The site on this target posed a problem of mixed chemistry. Methionine and isoleucine side chains lay on helices among both acidic and basic residues, so a binder had to cover a greasy surface while accommodating charges of either sign. The target was the retrotransposon gag domain-containing protein of Solanum verrucosum, possibly a single domain of it, and the binder was a nanobody. All structures and binding outcomes here came from computed models of the complex, and none was measured.

Target sequence: MLAQVVANPVQQGAQAPRTTTHGERVRDFMRMNPPVFHGSKVDEDPQEFIDEVCKILTIMDVGACEKVELAAYQLKGVAQIWFDQWKGEKGNGCVVLWEDFKLAFLNRFFPLEFREAKLVEFMNLK

Starting nanobody: DVQLQASGGGSVQAGGSLRLSCVASQNDFSNFFVGWYRQVPGSQRERVALIHKERTLYAGSVEGRFTISRDNAKNSIYLQMNNLKPEDSAVYYCRAYEDGNYWGQGTQVTVSS

Here is the predicted structure of the unmutated complex.
Amino acid sequence: MLAQVVANPVQQGAQAPRTTTHGERVRDFMRMNPPVFHGSKVDEDPQEFIDEVCKILTIMDVGACEKVELAAYQLKGVAQIWFDQWKGEKGNGCVVLWEDFKLAFLNRFFPLEFREAKLVEFMNLK
Amino acid sequence: DVQLQASGGGSVQAGGSLRLSCVASQNDFSNFFVGWYRQVPGSQRERVALIHKERTLYAGSVEGRFTISRDNAKNSIYLQMNNLKPEDSAVYYCRAYEDGNYWGQGTQVTVSS
């Protein structure tokens, strides 16, 4: 039996070695003043939100499994509701990776409605 | 690209102080995330301190003893280390991050009891 197999049953024990607690990492993340995203406010930029949060998570050397959890603290209102539903649809024991979250978030909040409206507007210019 | 040169390491007795410096080769990295990391042989590199604009972050083991600062006019990042302890002995690396990730070459800090 390899040590890697022994670590598998306990998700907390399978994560990278760390000298900080989850609560300490949340506090540190908040100290970096990450942006907030509501998903319903005028002039919110979903790409800017993702880019800035990603930079903070990268410099903090946050583990892959924790990145999404930390980013979710900054989702409010419509965005929070969407995230709770989206994560619930992932199923039991599913590790949510940053790239999966980023794609889902941008698909939901990058102006798909604007994109569809812009396409309709373009077609009507003729 | 950013090139970083770290300096200021050395040997000091416990309770002593050292000031590390890191000079960047490029102008205007005021928007960069910059920090100091340390590593002892056989261990993972540990984040010691981080600064972005006016926001700072410290590892719990150094909070209150170490101070990170930056001087944008000199393209420099500093780590003031006070009340040094033997467990602070390590190679210290500066890091700068914006779109790319850049590391200095490291400077050795040795604290004897």

Residues are numbered sequentially along each chain, without an antibody numbering scheme. In the starting model, the binder's F33 in CDR1 rested against target M32, K55, I56 and I59. From CDR2, L50, R55 and L57 gathered around target M32. From CDR3, R95 and E98 formed salt bridges with target D61 and K55, and Y97 lay along target K55, T58 and I59. Framework residues Y37 and R47 hydrogen-bonded to the target backbone, while R47 and E63 paired with target D28 and R31. Each variant was built on the working design, the best one up to that point, and compared with it.

Making F33I, L50R, L57I and Y97I together left a far weaker predicted binder. The complex could not be modelled reliably, so the new contacts were unknown. All four original side chains had covered target M32 or I59. Putting a charged arginine where L50 met both was a plausible cause, though it was not isolated.

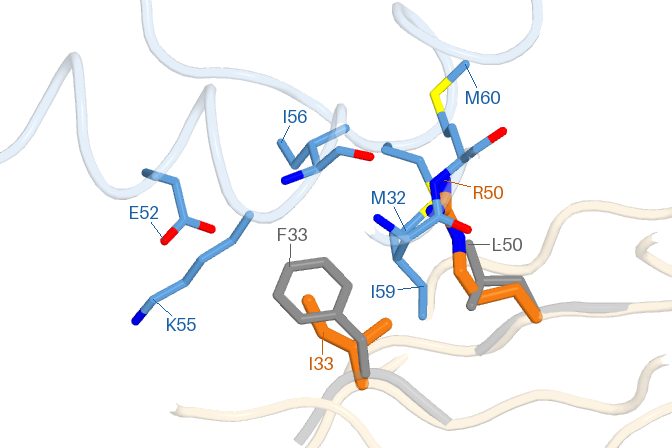
F33I and L50R, laid onto the earlier pose near target M32, I56 and I59, with old side chains gray, new ones orange and target residues blue. Here and below, any dashes link polar atoms that lie close in one sampled model; the discussion ignores those that don't recur across predictions.

The next variant combined F33Y, V34L, L57I and E98G, and the computed verdict was a gain. Y33 kept the phenylalanine's contacts and added a hydrogen bond to target E52, as suits a hydroxyl at the rim of a hydrophobic patch. I57 lay where the leucine had, against target D28, R31 and M32, and position 34 still had no lasting contact. G98 gave up the salt bridge to target K55. Elsewhere, the binder's L50 reached target M60 and its R95 lost the pairing with target D61. The new hydrogen bond was an attractive explanation, but the credit belonged to the set, and all four changes entered the working design.

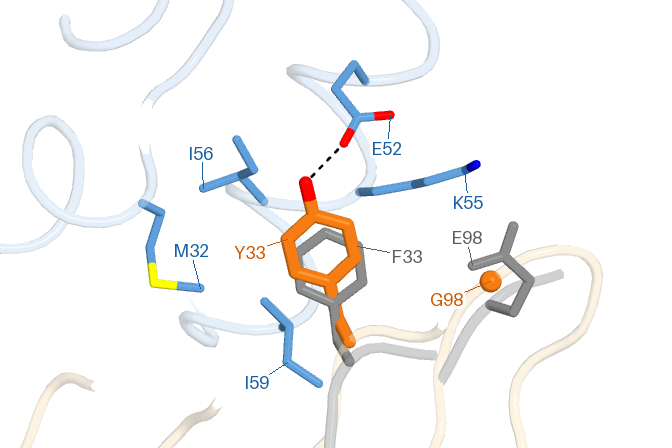
F33Y and E98G beside target M32, E52, K55, I56 and I59.

Against this working design, a variant with Y33F, I57M, R95Q and Y97L was predicted to bind far more weakly. No dependable arrangement emerged. It removed the hydroxyl that met target E52 and the arginine that hydrogen-bonded to the backbone of target T58. Phenylalanine had served at position 33 in the starting design, so that reversion seemed unlikely to be the whole cause.

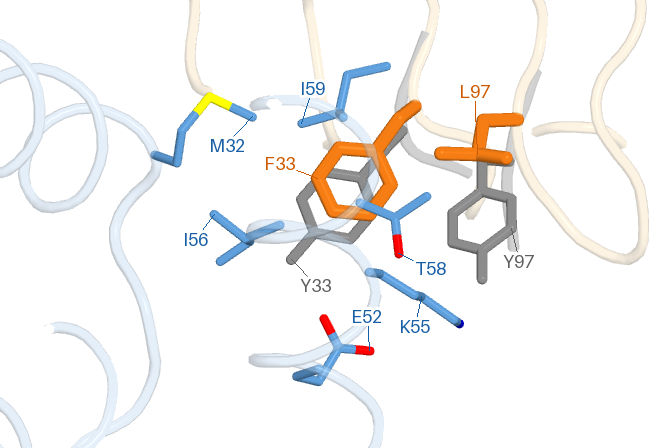
Y33F and Y97L with target E52, K55, T58 and I59.

With Y33M, I57H, Y97K and D99G, the binder was expected to hold the target much less firmly. Its placement became uncertain. The changes took away the rings lying against target K55 and put a polar side chain beside target M32, but their effects could not be separated.

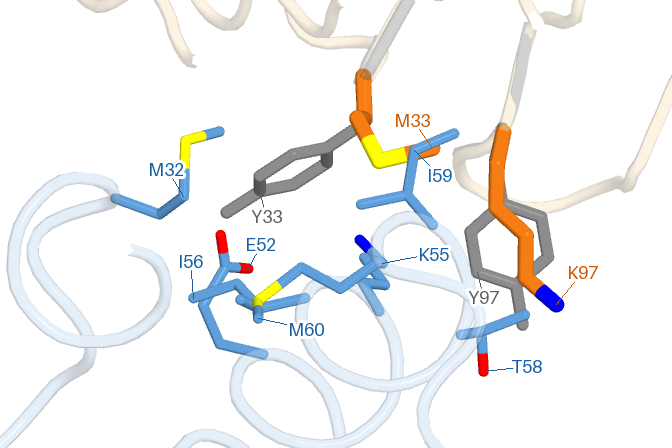
Y33M and Y97K, laid onto the earlier pose near target M32, E52, K55 and T58.

Under the single CDR2 change H52I, the modelled grip loosened sharply. The histidine had only grazed target M32 and E52, which did not explain why the model could no longer place the binder. It may have supported the shape of its loop, or suited the nearby target glutamate better than a branched hydrocarbon could.

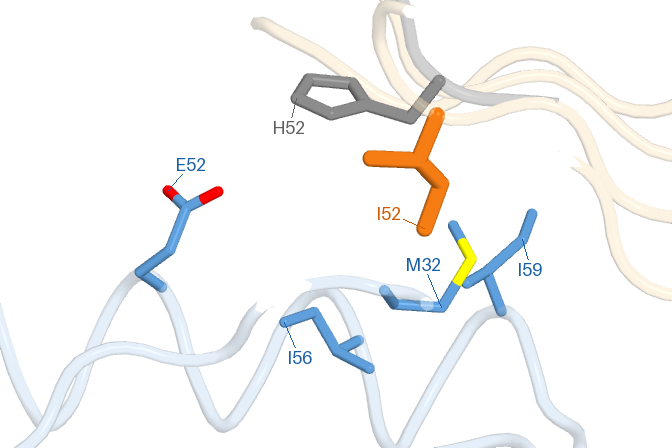
H52I, laid onto the earlier pose beside target M32, E52, I56 and I59.

According to the model, D99E in CDR3 likely had little effect on binding. The aspartate had brushed target K55, and the longer glutamate found no regular partner. The salt bridge from the binder's R95 to target D61 returned without an overall benefit, and the working design kept D99.

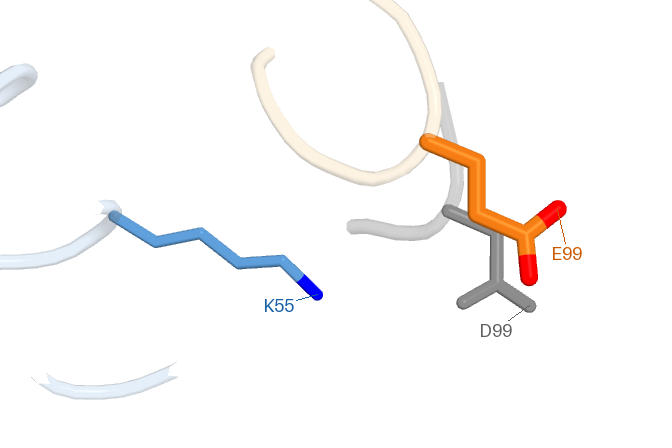
D99E near target K55.

G98A, one position earlier in the same loop, left a weaker predicted binder. Glycine and alanine both only skimmed target K55, so contacts did not account for the loss. Glycine permits backbone angles that alanine disfavors, and the loop may have needed that freedom.

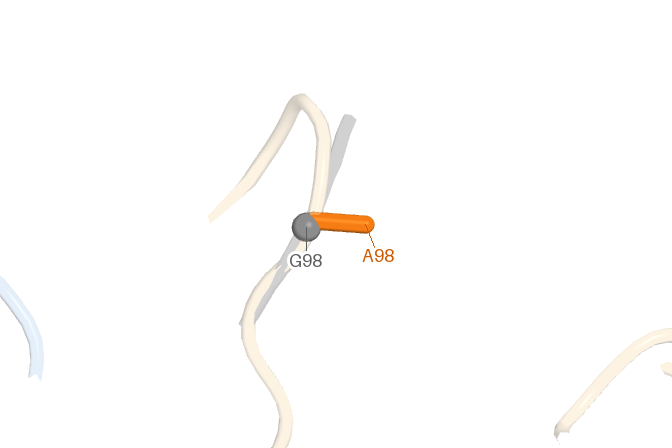
G98A, with the old binder laid onto the new pose and no target residue close enough to be drawn.

For H52Y, the computed verdict was a large loss. As with isoleucine, no trustworthy complex was found. Since an aliphatic and a larger aromatic replacement had both failed, histidine's particular shape or hydrogen bonding probably mattered more than its faint contact with target M32 and E52 suggested.

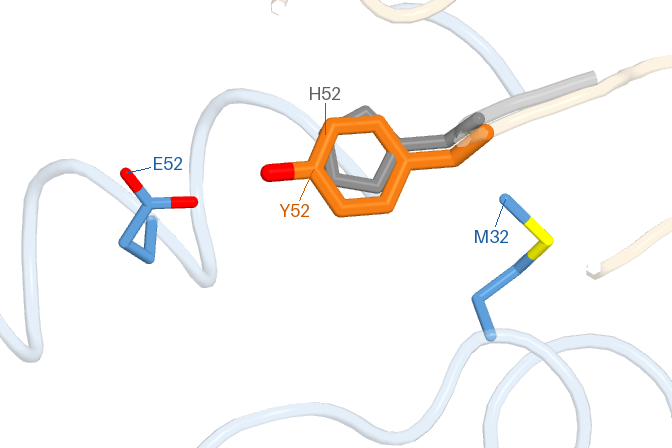
H52Y beside target M32 and E52.

Compared with the working design, the variant carrying Y33Q, R55G, Y97T and D99N was predicted to bind far more weakly. It had no settled position on the target. The changes removed the ring over target I56 and I59, the whole side chain against target M32 and N33, and the ring along target T58. So much lost surface could explain the result without implicating any one position.

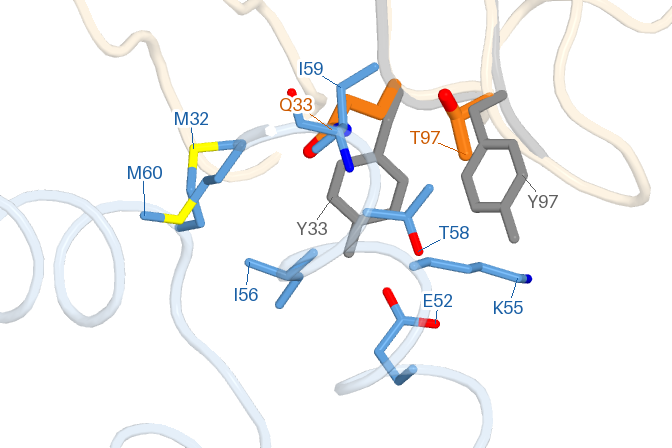
Y33Q and Y97T, laid onto the earlier pose near target M32, K55, I56, T58 and I59.

With R55K and Y97W, the binder held the target much less firmly in the prediction. Both changes looked conservative, yet the binding geometry was left unresolved. Lysine kept the charge but lacked the flat end of the arginine that lay by target M32 and N33, and tryptophan may have been too bulky beside target K55 and T58.

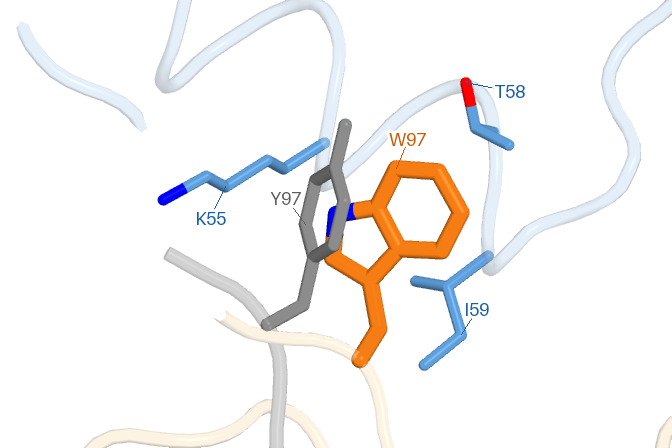
Y97W against target K55, T58 and I59.

The predicted grip of a variant with L50M, R55I, Y97W and G98S loosened greatly. No reliable model showed where the new side chains went. Besides altering the leucine against target I59 and M60, it repeated the tryptophan and replaced the glycine that had already proved sensitive, so several causes were possible.

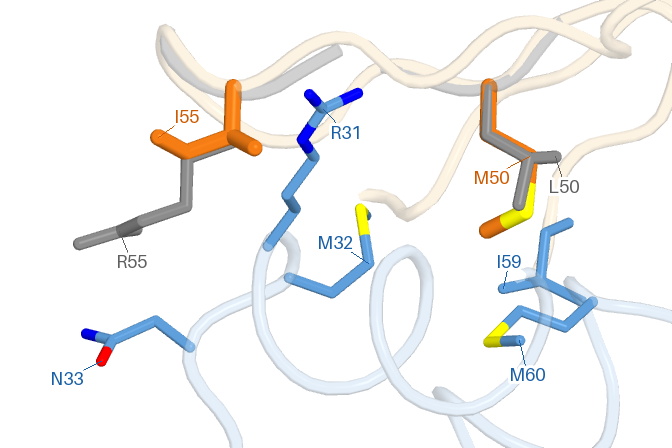
R55I and L50M, laid onto the earlier pose near target M32, N33, I59 and M60.

From what the model said, L50Y with Y97N likely diminished binding severely. The binder could not be positioned with any certainty. A tyrosine may have crowded the space that leucine filled against target I59 and M60, while the short, polar asparagine offered little hydrocarbon to target K55 and T58.

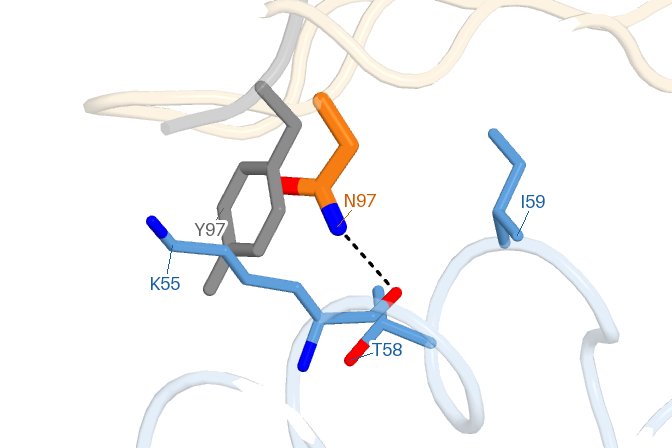
Y97N near target K55, T58 and I59.

Y97K on its own left a stronger predicted binder and was carried forward. The lysine lay against target K55 and T58 as the tyrosine had, presumably through its methylene chain, so the position did not need a ring. The binder's R95 regained its salt bridge to target D61, but that had also happened with D99E to no advantage, and the contacts did not fully explain the gain. The earlier failure of a variant containing Y97K evidently depended on the changes that accompanied it.

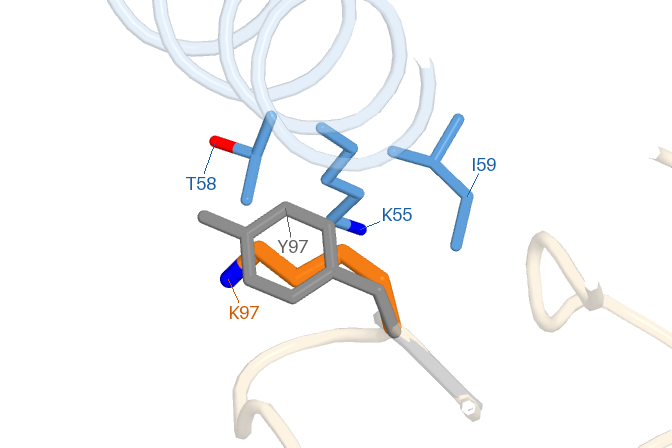
Y97K beside target K55, T58 and I59, with the old binder laid onto the new pose.

R55A, R95K, K97R and Y102Q were assessed together, and the computed verdict was a heavy loss. No credible complex remained to inspect. Binder R95 had combined a backbone hydrogen bond to target T58, contact with target I59 and the salt bridge to target D61, which lysine might not reproduce despite its charge. Alanine also cut back the side chain near target M32 and N33, whereas Y102 had made no sustained contact.

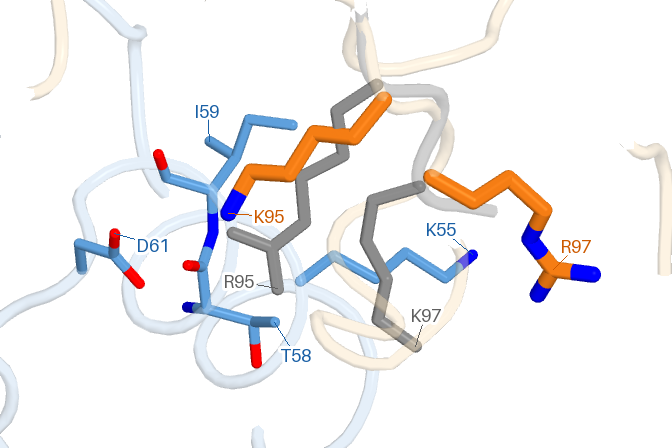
K97R and R95K, laid onto the earlier pose near target K55, T58, I59 and D61.

Set against the working design, the variant with K97V and N101D was predicted to bind more tightly. Valine kept the contacts with target K55 and T58 and added target I59. D101 came lightly against target T58, where the asparagine had had no stable partner, and a salt bridge between the binder's D99 and target K55 was lost. A compact hydrophobic group plausibly suited the spot better than a positive charge beside a target lysine, although neither change was tested alone. Both were kept.

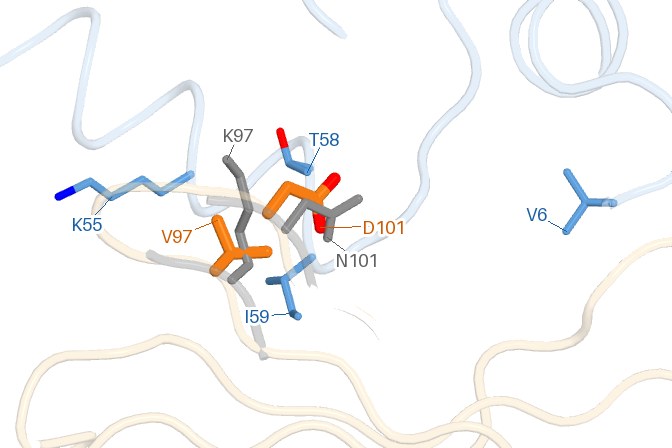
K97V and N101D with target V6, K55, T58 and I59.

With L34S and G35R in CDR1, the binder was expected to hold the target far less firmly. The model found no convincing fit. Both old residues had only marginal contact with target I59. Position 34 usually faces a nanobody's core, so serine may have weakened the fold, and an arginine replacing glycine may have had no room under the target helix.

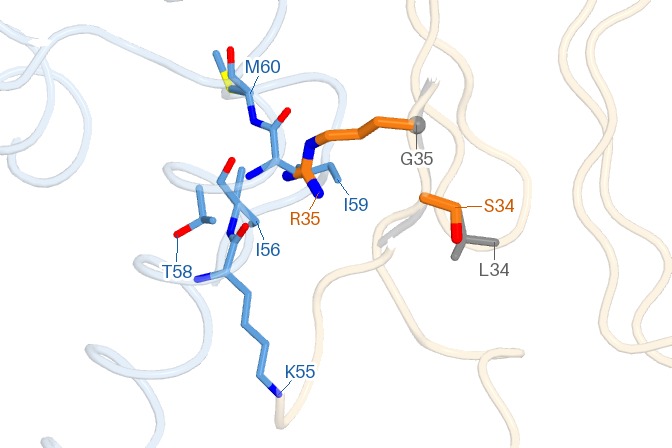
G35R and L34S, laid onto the earlier pose near target I56, T58, I59 and M60.

With R55N and I57V, the modelled grip neither tightened nor loosened appreciably. V57 kept the contacts with target D28, R31 and M32, while N55 only brushed target R31, M32 and N33. The binder shifted and brought its L50 against target M32, perhaps compensating for the shorter side chains. Arginine was therefore not indispensable at position 55, but the working design stayed as it was.

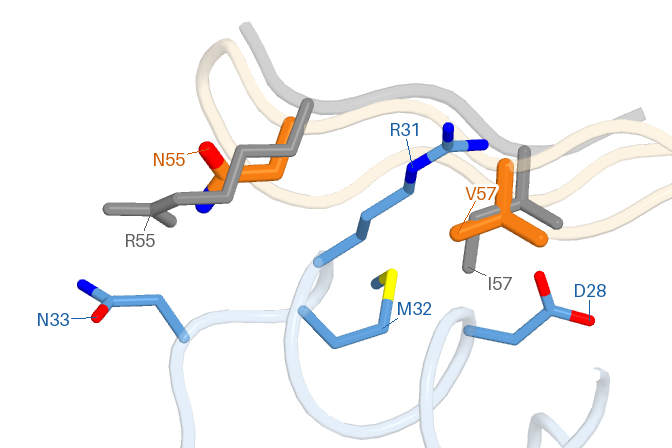
I57V and R55N beside target D28, R31, M32 and N33.

The model indicated that Y33T with R95N likely diminished binding greatly. No well-defined complex resulted. Threonine and asparagine were probably too short to replace the ring that reached target E52 and the arginine that reached target D61, and both original residues had also covered target I59.

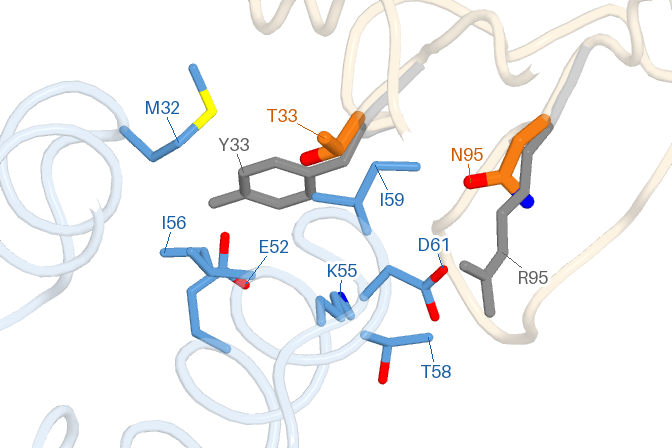
Y33T and R95N, laid onto the earlier pose near target E52, T58, I59 and D61.

The best design overall was the one reached with K97V and N101D. It differed from the start by F33Y, V34L, L57I, Y97V, E98G and N101D, and it was predicted to bind far better, with a confidently modelled interface.

Final nanobody: DVQLQASGGGSVQAGGSLRLSCVASQNDFSNFYLGWYRQVPGSQRERVALIHKERTIYAGSVEGRFTISRDNAKNSIYLQMNNLKPEDSAVYYCRAVGDGDYWGQGTQVTVSS

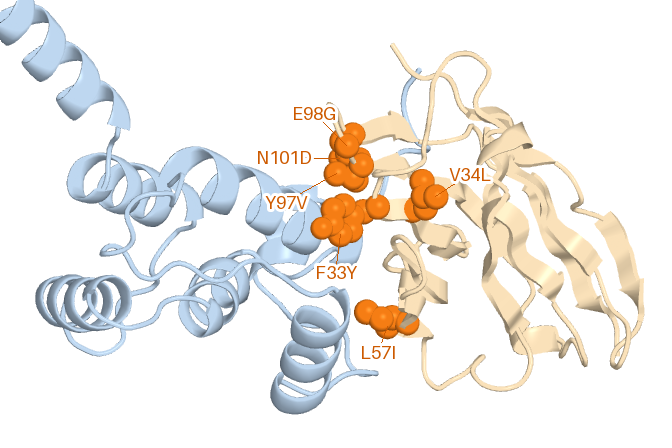
The final complex, with the target pale blue, the binder pale orange and side chains that differ from the start as orange spheres.

The predictions favored nonpolar cover over target M32, I56, I59 and M60, with polar partners around the edge. On the binder, that meant tyrosine at 33 to span the patch and hydrogen-bond to target E52, leucine at 50, and an aliphatic residue at 57. Position 97 did best as a compact valine, alongside D101. Arginine at 95 tied together target T58, I59 and D61. The framework contributed too, with Y37 and R47 bonding to the backbone of target I59 and M60, and R45 and R47 pairing with target D61 and D28. Salt bridges to target K55 were expendable.

The clearest things to avoid, because single changes showed them, were isoleucine or tyrosine in place of the binder's H52 and alanine in place of its G98, although neither original residue made much contact. Combined changes gave less certain warnings against removing the ring at 33, replacing R95, putting a charged or bulky residue at 50 or tryptophan at 97, and disturbing L34 and G35.